Researcher: The target is a bacterial HigA family addiction module antidote protein: MMRNQMRPIHPGEILREEFVVPFGMSGNALARALHVPANRINAILNESRNLTADTALRLARFFGTTPEFWMNLQKTYELRLAEVSTGVVIQRSIKPNQPGLASPDRSSSPKRSKKVA

The starting antibody Fv is: VH: QVQLVQSGGGVVQPRRSLRLSCAASGFTFSDYGMHWVRQAPGKGLEWVAVISRKLGFKYYADSVKGRFTVSRDNSKNTLYLQMNSLRAEDTSVYYCARGARGSISEEDEEPQEETWGQGTLVTVSS VL: QPVLTQPPSASGSPGQRVTISCSGSSSNVDFGEVNWYQQLPGTAPKLLIYSDNKRASGVPDRFSGSKSGTSASLAISGLQSEDEAVYYCAALDLSGGLDLVFGGGTKLTVL

In silico complex, binder last:
């Protein structure tokens, strides 16, 4: 599959719905526990700010995840967002360096797997 | 009609195990975090565990850590509590409860509704 | 031990207003959102108030919640005989790690 058909999921959605909501936590209180400005956390929870490596390390320490969990959410989000906005243009304007691929939209190969979810 | 129906309670000897079940209907189970709360006879409420809606992150009260395991099967709409190494102080009515959902927008916020199961008694006695 | 402290009992006559306090700390009541629960005799608890001051679905407007600093309060106006129950506050507590805690409960008697 040349394009991911899943909607972009901001890491703030995961932070809010899997962590903050179950405990009835406020964004301001989480920011205090992480020793960061409240605006940083509240903006992530509102999905208006990217999750950085520094934030990922703090979240991992506090919630007992790996930092890679958070960074992978952010990486996946950025890729999905770019695919939705510029993916068609990129496929039409940049030809693959492979024989027989005249158009990106006819590739049979996103490696990998059954189409689910 | 939103429902949580509990099963699996009973009388059990100390150091033995028991698994409680909580079957959900009338709502999209995978959209909600789930809780276990217990109440010893004549006593107040005590939180036991919470499990997140889809990724299954689990959190426990200190009194049960290492002995109890919360789990869920979203394909069967069922919440579980595996209780190992049971002690007399674990004797309680155990409730499952549906947690809240988050919202980004206050404009579209609906009043929250929590649903609790009917409770199941676990008695640990020698 | 970080515990939410409630009076063990409260009373009022029909039509009166009663308040039930919930005293906590910076690691619980001030930190997180406070919920209030009603437990009628022989039944499961029922959510009354969430997010400090928001009424759950179907809860009459004579129930109200408030919070100031490390203290929260449930107010019941126009007291009715069916309000006789045990009331619990609940909040996240961080003093020993992530822990959801209930207050000890307040038994409300309608005189």
């Amino acid at each position: 599959m040349m394009r991911n058909q899943m909607r972009p999921i901001h890491p703030g959605e995961i932070l809010r719905e899997e962590f903050v909501v179950p405990f009835g936590m406020s964004g301001n209180a989480l920011a205090r526990a992480l020793h960061v400005p409240a605006n940083r956390i509240n903006a992530i929870l509102n999905e208006s700010r990217n999750l950085t490596a520094d934030t990922a390390l703090r979240l991992a320490r506090f919630f007992g995840t790996t930092p890679e969990f958070w960074m992978n959410l952010q990486k996946t989000y950025e890729l999905r967002l770019a695919e939705v906005s510029t993916g068609v243009v990129i496929q039409r304007s940049i030809k693959p360096n492979q024989p027989g691929l005249a158009s990106p939209d006819r590739s049979s190969s996103p490696k990998r797997s059954k189409k689910v979810a | 009609q939103v429902q949580l129906v509990q099963s699996g309670g009973g009388v059990v000897q100390p150091r033995r195990s028991l698994r409680l079940s909580c079957a959900a209907s009338g709502f999209t189970f995978s959209d909600y975090g789930m809780h276990w709360v217990r109440q010893a006879p004549g006593k107040g409420l005590e939180w036991v565990a919470v499990i997140s809606r889809k990724l299954g992150f689990k959190y426990y009260a200190d009194s049960v850590k290492g002995r109890f395991t919360v789990s869920r099967d979203n394909s069967k709409n069922t919440l579980y509590l595996q209780m190992n190494s049971l002690r007399a102080e674990d004797t309680s009515v155990y409730y499952c409860a549906r947690g809240a959902r988050g919202s980004i927008s206050e404009e579209d916020e609906e009043p929250q509704e929590e649903t609790w199961g009917q409770g199941t008694l676990v008695t640990v006695s020698s | 031990q970080p515990v939410l402290t409630q009076p063990p009992s409260a009373s009022g006559s029909p039509g009166q207003r009663v308040t039930i306090s919930c005293s906590g700390s910076s690691s619980n009541v001030d930190f997180g959102e406070v919920n209030w629960y009603q437990q009628l005799p022989g039944t499961a608890p029922k959510l009354l108030i969430y997010s400090d001051n928001k009424r759950a679905s179907g809860v009459p407007d004579r129930f109200s919640g408030s919070k100031s600093g490390t203290s929260a309060s449930l107010a019941i106006s126009g007291l009715q005989s069916e309000d006789e129950a045990v009331y619990y506050c609940a909040a996240l507590d961080l003093s020993g790690g992530l822990d959801l805690v209930f207050g000890g409960g307040t038994k409300l008697t309608v005189l």

Modeller: Structures and outcomes alike are computed, with each effect drawn from comparing modelled interfaces rather than from measurement.

Researcher: Numbering each chain sequentially, with H: for heavy, L: for light and no prefix for the target, what does L:L98M in CDR-L3 do?

Modeller: It ranks about level with the start, so the leucine stays. Leucine lies against F23, F62 and F63, while methionine keeps F23 and F63. A flexible hydrophobic side chain seems an adequate substitute on this aromatic patch.

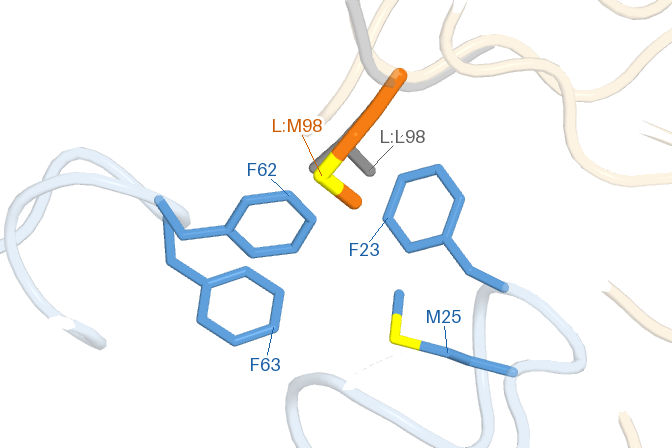
L:L98M beside F23, M25, F62 and F63, with the old side chain gray, the new one orange and target residues blue. Dashes in these pictures mark polar contacts in a single prediction; the text follows the consensus of the predictions, so the two can differ.

Researcher: And L:L92I, in the same loop?

Modeller: The ranking hardly moves, and it is not kept. Both isomers cover F23 and M25, so the position of the branch appears to matter little. L:E33 also picks up a contact with M25.

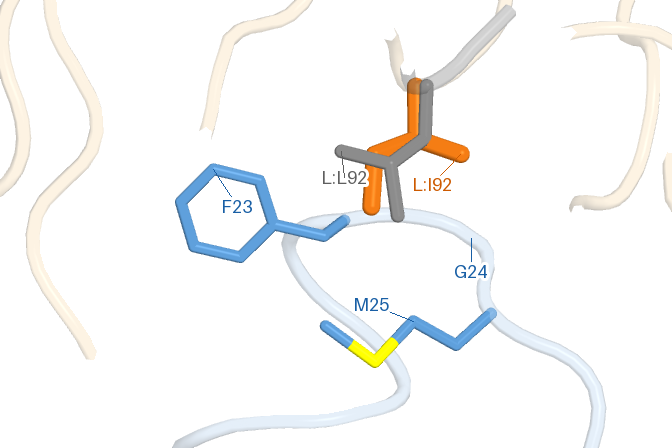
L:L92I with F23, G24 and M25.

Researcher: What about L:D30G in CDR-L1?

Modeller: No real change is expected, so the aspartate remains. It only grazes R32, as does glycine, which suggests that its charge contributes little in this pose.

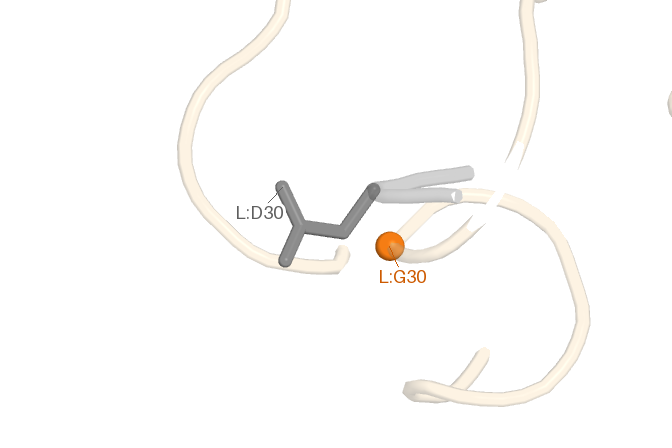
L:D30G, with no target residue near enough to draw.

Researcher: How does H:L55R in CDR-H2 fare together with L:L100E in CDR-L3?

Modeller: That design ranks far worse and is dropped. H:L55 rests on E18 and F69, with a backbone hydrogen bond to E18, and L:L100 rests on F23. The variant cannot be placed reliably. Putting charges against aromatic rings is plausibly costly, but neither substitution can be singled out.

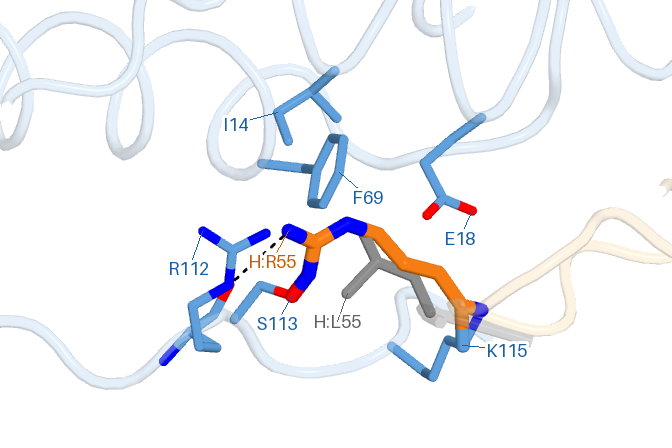
H:L55R with target residues including I14, E18 and F69.

Researcher: Suppose L:D30W is paired with L:L94M in CDR-L3?

Modeller: They rank much like the start and are not adopted. Tryptophan leans on R32, which aspartate only brushed, and methionine takes over leucine's contact with F62. Meanwhile H:R53 loses its salt bridge to E17, perhaps offsetting any gain.

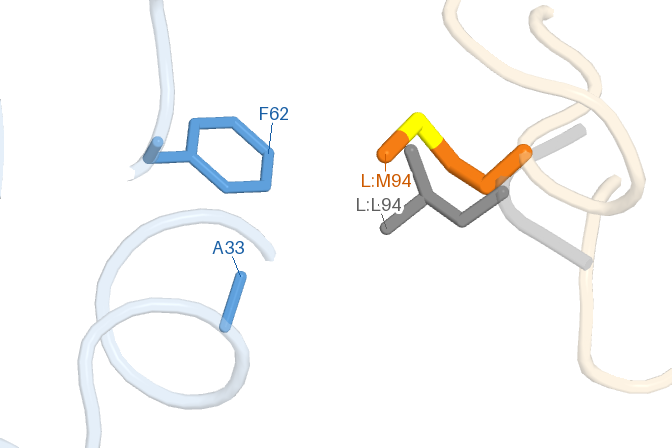
L:L94M with A33 and F62.

Researcher: What happens with H:F57A in CDR-H2?

Modeller: It is expected to hurt, so phenylalanine stays. The ring fits against F19, T65 and F69, whereas alanine merely skims E18. H:R53 also loses its salt bridge to E18, and H:K54 ends up near the similarly charged R7. The ring probably both buries hydrophobic surface and steadies the loop.

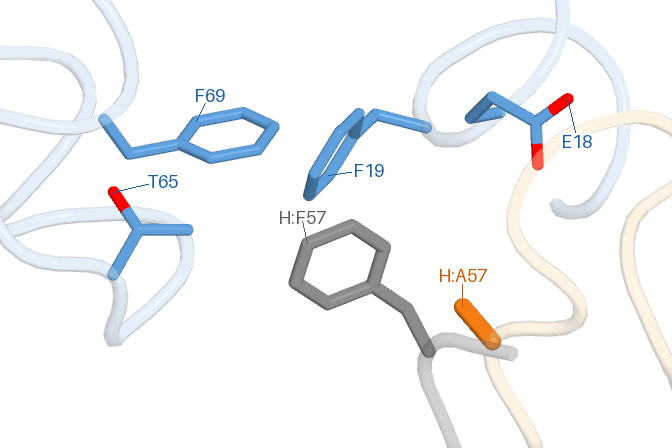
H:F57A with E18, F19, T65 and F69.

Researcher: And H:G56K in CDR-H2 with H:A100W in CDR-H3?

Modeller: The ranking is essentially unchanged, and neither is carried forward. Before and after, H:56 only brushes E18 and H:100 only brushes V21, so the added bulk finds little to engage. The salt bridge from H:R53 to E17 is lost.

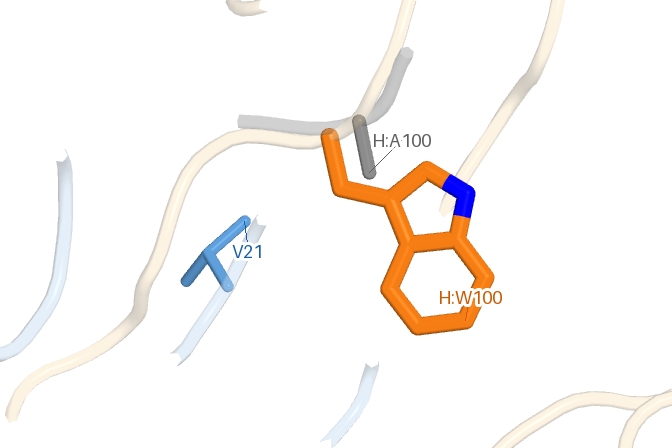
H:A100W with V21.

Researcher: What of H:Y59T in CDR-H2 with L:L94V?

Modeller: This design ranks about the same and is set aside. Threonine still meets F23 as tyrosine did, while the shorter valine loses F62. L:D30 gains a backbone hydrogen bond to R32. Neither larger side chain looks essential in this combination.

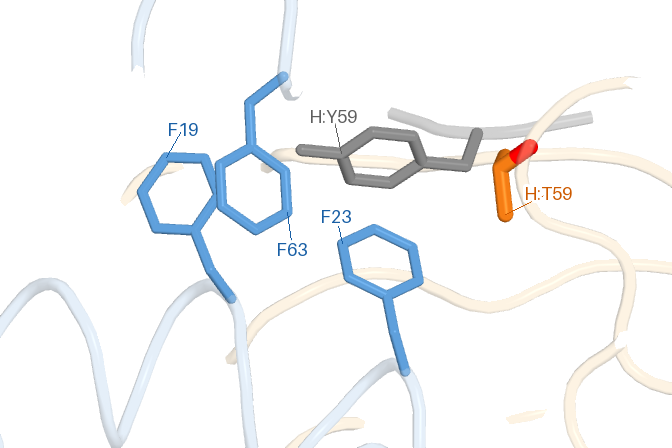
H:Y59T with F19, F23 and F63.

Researcher: How about H:Y59D with L:E33Q in CDR-L1?

Modeller: The pair is expected to hurt badly and is rejected. H:Y59 lies on F23, and L:E33 sits against G24, sharing a backbone-to-backbone hydrogen bond. No dependable pose emerges for the variant. Aspartate may suit F23 poorly where neutral threonine was tolerated, but the glutamine could also be responsible.

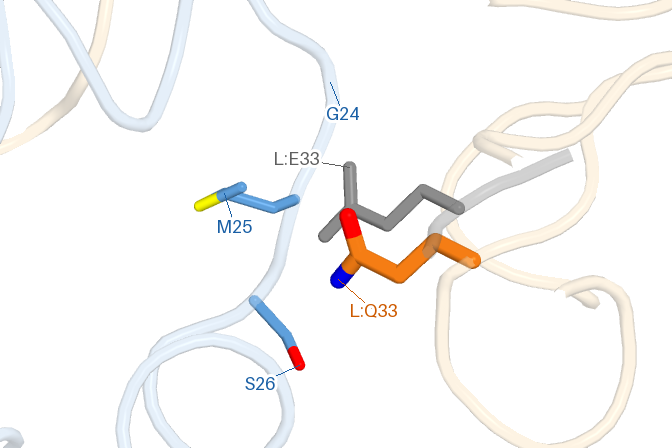
L:E33Q with G24, M25 and S26.

Researcher: What does L:L94F do?

Modeller: It makes no appreciable difference to the ranking, so leucine is retained. The ring keeps F62 and adds M25. With methionine and valine also tolerated in paired designs, this position seems to accept hydrophobic side chains of various sizes.

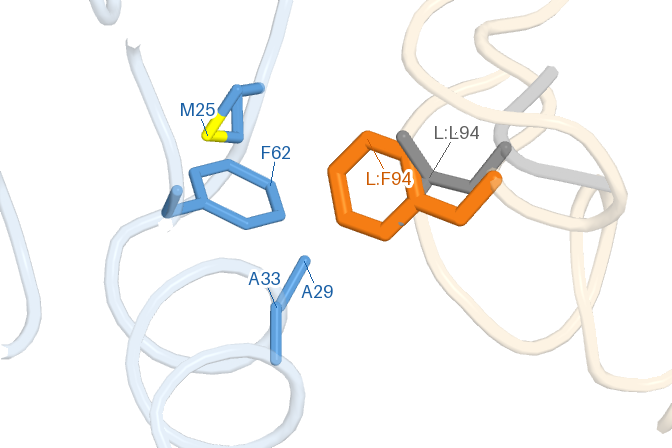
L:L94F with M25, A29, A33 and F62.

Researcher: And L:F31W in CDR-L1?

Modeller: It ranks better and becomes the best design so far. Phenylalanine sits on A29 and A33, while tryptophan lies against R32. A broad, electron-rich indole is a good partner for arginine, which may explain the gain.

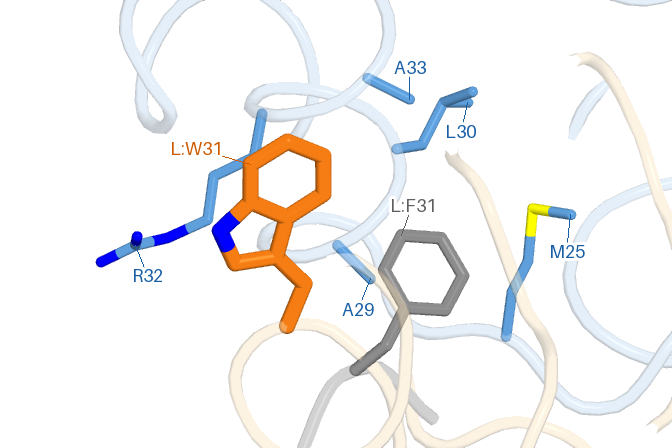
L:F31W with M25, A29, L30, R32 and A33.

Researcher: On that background, what about H:S103Q in CDR-H3?

Modeller: It ranks worse than the best design so far, and serine stays. Here the serine's backbone hydrogen-bonds to that of M25. Glutamine loses this bond and only grazes R16 and E17. A small side chain may be what lets the two backbones meet.

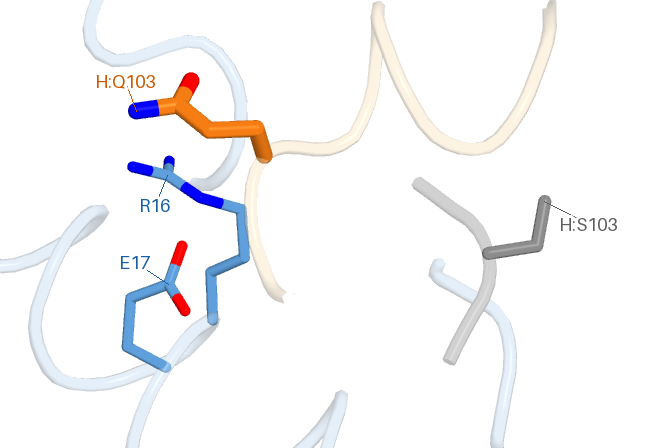
H:S103Q with R16 and E17, the old binder overlaid on the new pose.

Researcher: How does L:G32M in CDR-L1 compare?

Modeller: It is expected to hurt and is discarded. Glycine scarcely reaches A29, whereas methionine presses against it, so the contacts alone do not explain the result. The loop may need glycine's small size or backbone freedom.

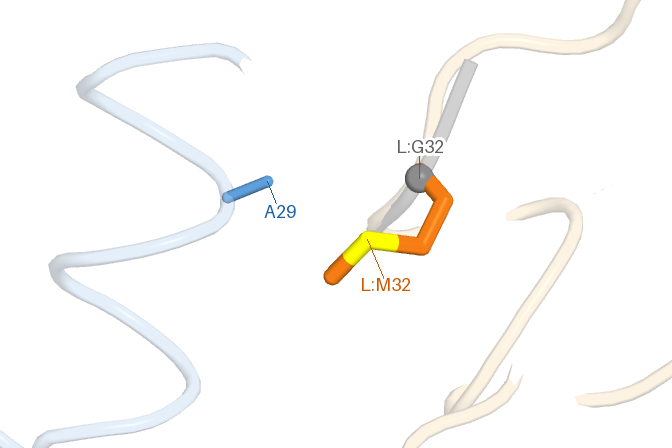
L:G32M with A29.

Researcher: What about H:G99I with H:I104V, both in CDR-H3?

Modeller: Together they rank better, and both join L:F31W in the best design so far. H:99 has no lasting target contact as either residue. At H:104, isoleucine meets R16 and V21, while valine meets R16 and L45, and H:L55 gains contact with F69. The loop may be seated more favorably, though the credit cannot be divided.

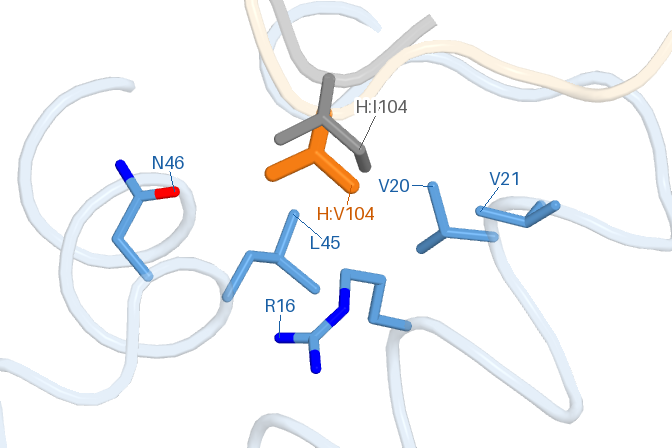
H:I104V with R16, V20, V21, L45 and N46.

Researcher: From there, what do H:L55N and H:S103N do?

Modeller: The design ranks far worse, and both are dropped. Neither asparagine holds the target steadily, so the links from H:L55 to E18 and F69 and from H:S103 to M25 disappear. H:S52 loses F23, H:R53 its salt bridge to E17, and H:G102 its backbone bond to V21. New contacts from L:W31 to A29 and the R32 backbone-bonding interaction, and from L:L92 to F23, do not compensate. The heavy chain appears dislodged, through either substitution or both.

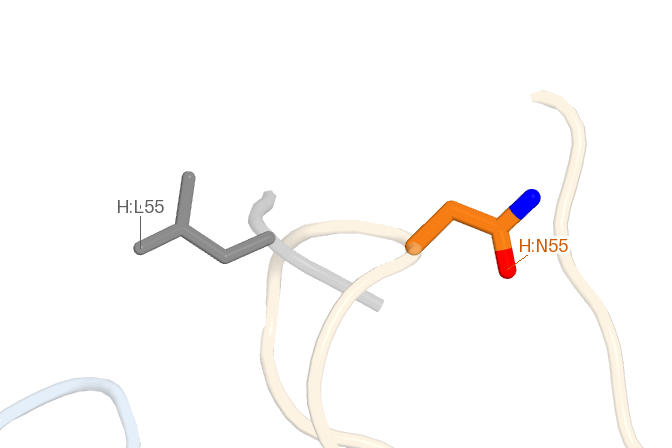
H:L55N, with the old binder overlaid on the new pose and no target residue near enough to draw.

Researcher: And L:G32N with L:L92F?

Modeller: They rank worse and are not kept. Asparagine reaches A29 where glycine had no stable contact, and phenylalanine trades leucine's M25 for F23 and G24. L:L94 gains A33, but L:L98 loses F62 and F63. The ring may crowd its neighbor, although replacing L:G32 was also unfavorable with methionine alone.

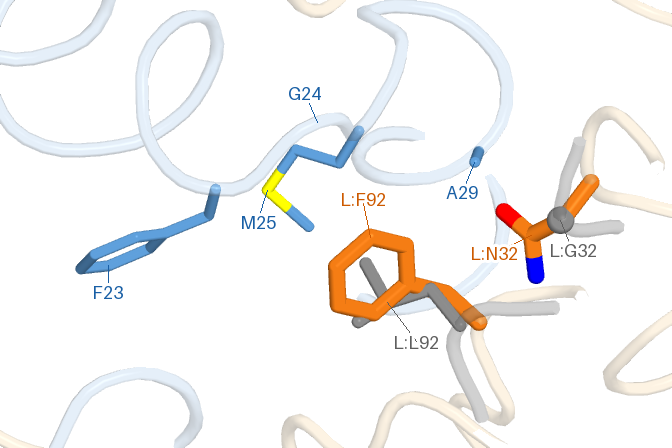
L:L92F and L:G32N with F23, G24, M25 and A29.

Researcher: Which design comes out on top?

Modeller: The one carrying L:F31W, H:G99I and H:I104V. It ranks far better than the start, with moderate confidence in its predicted interface. Its sequence is: VH: QVQLVQSGGGVVQPRRSLRLSCAASGFTFSDYGMHWVRQAPGKGLEWVAVISRKLGFKYYADSVKGRFTVSRDNSKNTLYLQMNSLRAEDTSVYYCARIARGSVSEEDEEPQEETWGQGTLVTVSS VL: QPVLTQPPSASGSPGQRVTISCSGSSSNVDWGEVNWYQQLPGTAPKLLIYSDNKRASGVPDRFSGSKSGTSASLAISGLQSEDEAVYYCAALDLSGGLDLVFGGGTKLTVL

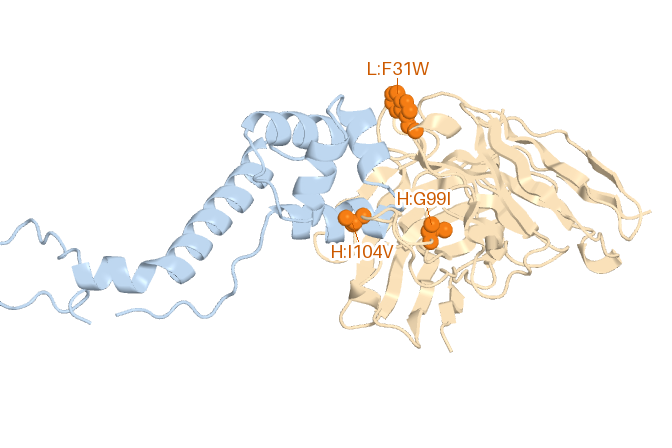
The final complex, with the target pale blue, the binder pale orange and the substituted side chains as orange spheres.

Researcher: What does this target want from a binder?

Modeller: The predictions favor hydrophobic cover for its aromatic residues: a ring at H:57 against F19 and F69, leucine at H:55 beside it, and leucine or methionine at L:98 on the patch formed by F23, F62 and F63. Around these, H:R53 and H:R101 pair with E17, H:R53 also with E18, and tryptophan at L:31 suits R32. CDR-H3 bonds to the backbone of V21 and M25 through the small H:G102 and H:S103, and the combination of H:I99 and H:V104 is favored.

The predictions argue against cutting H:F57 down to alanine, enlarging H:S103 or replacing L:G32. Charges facing the aromatic patches are also suspect, though that evidence comes only from paired substitutions.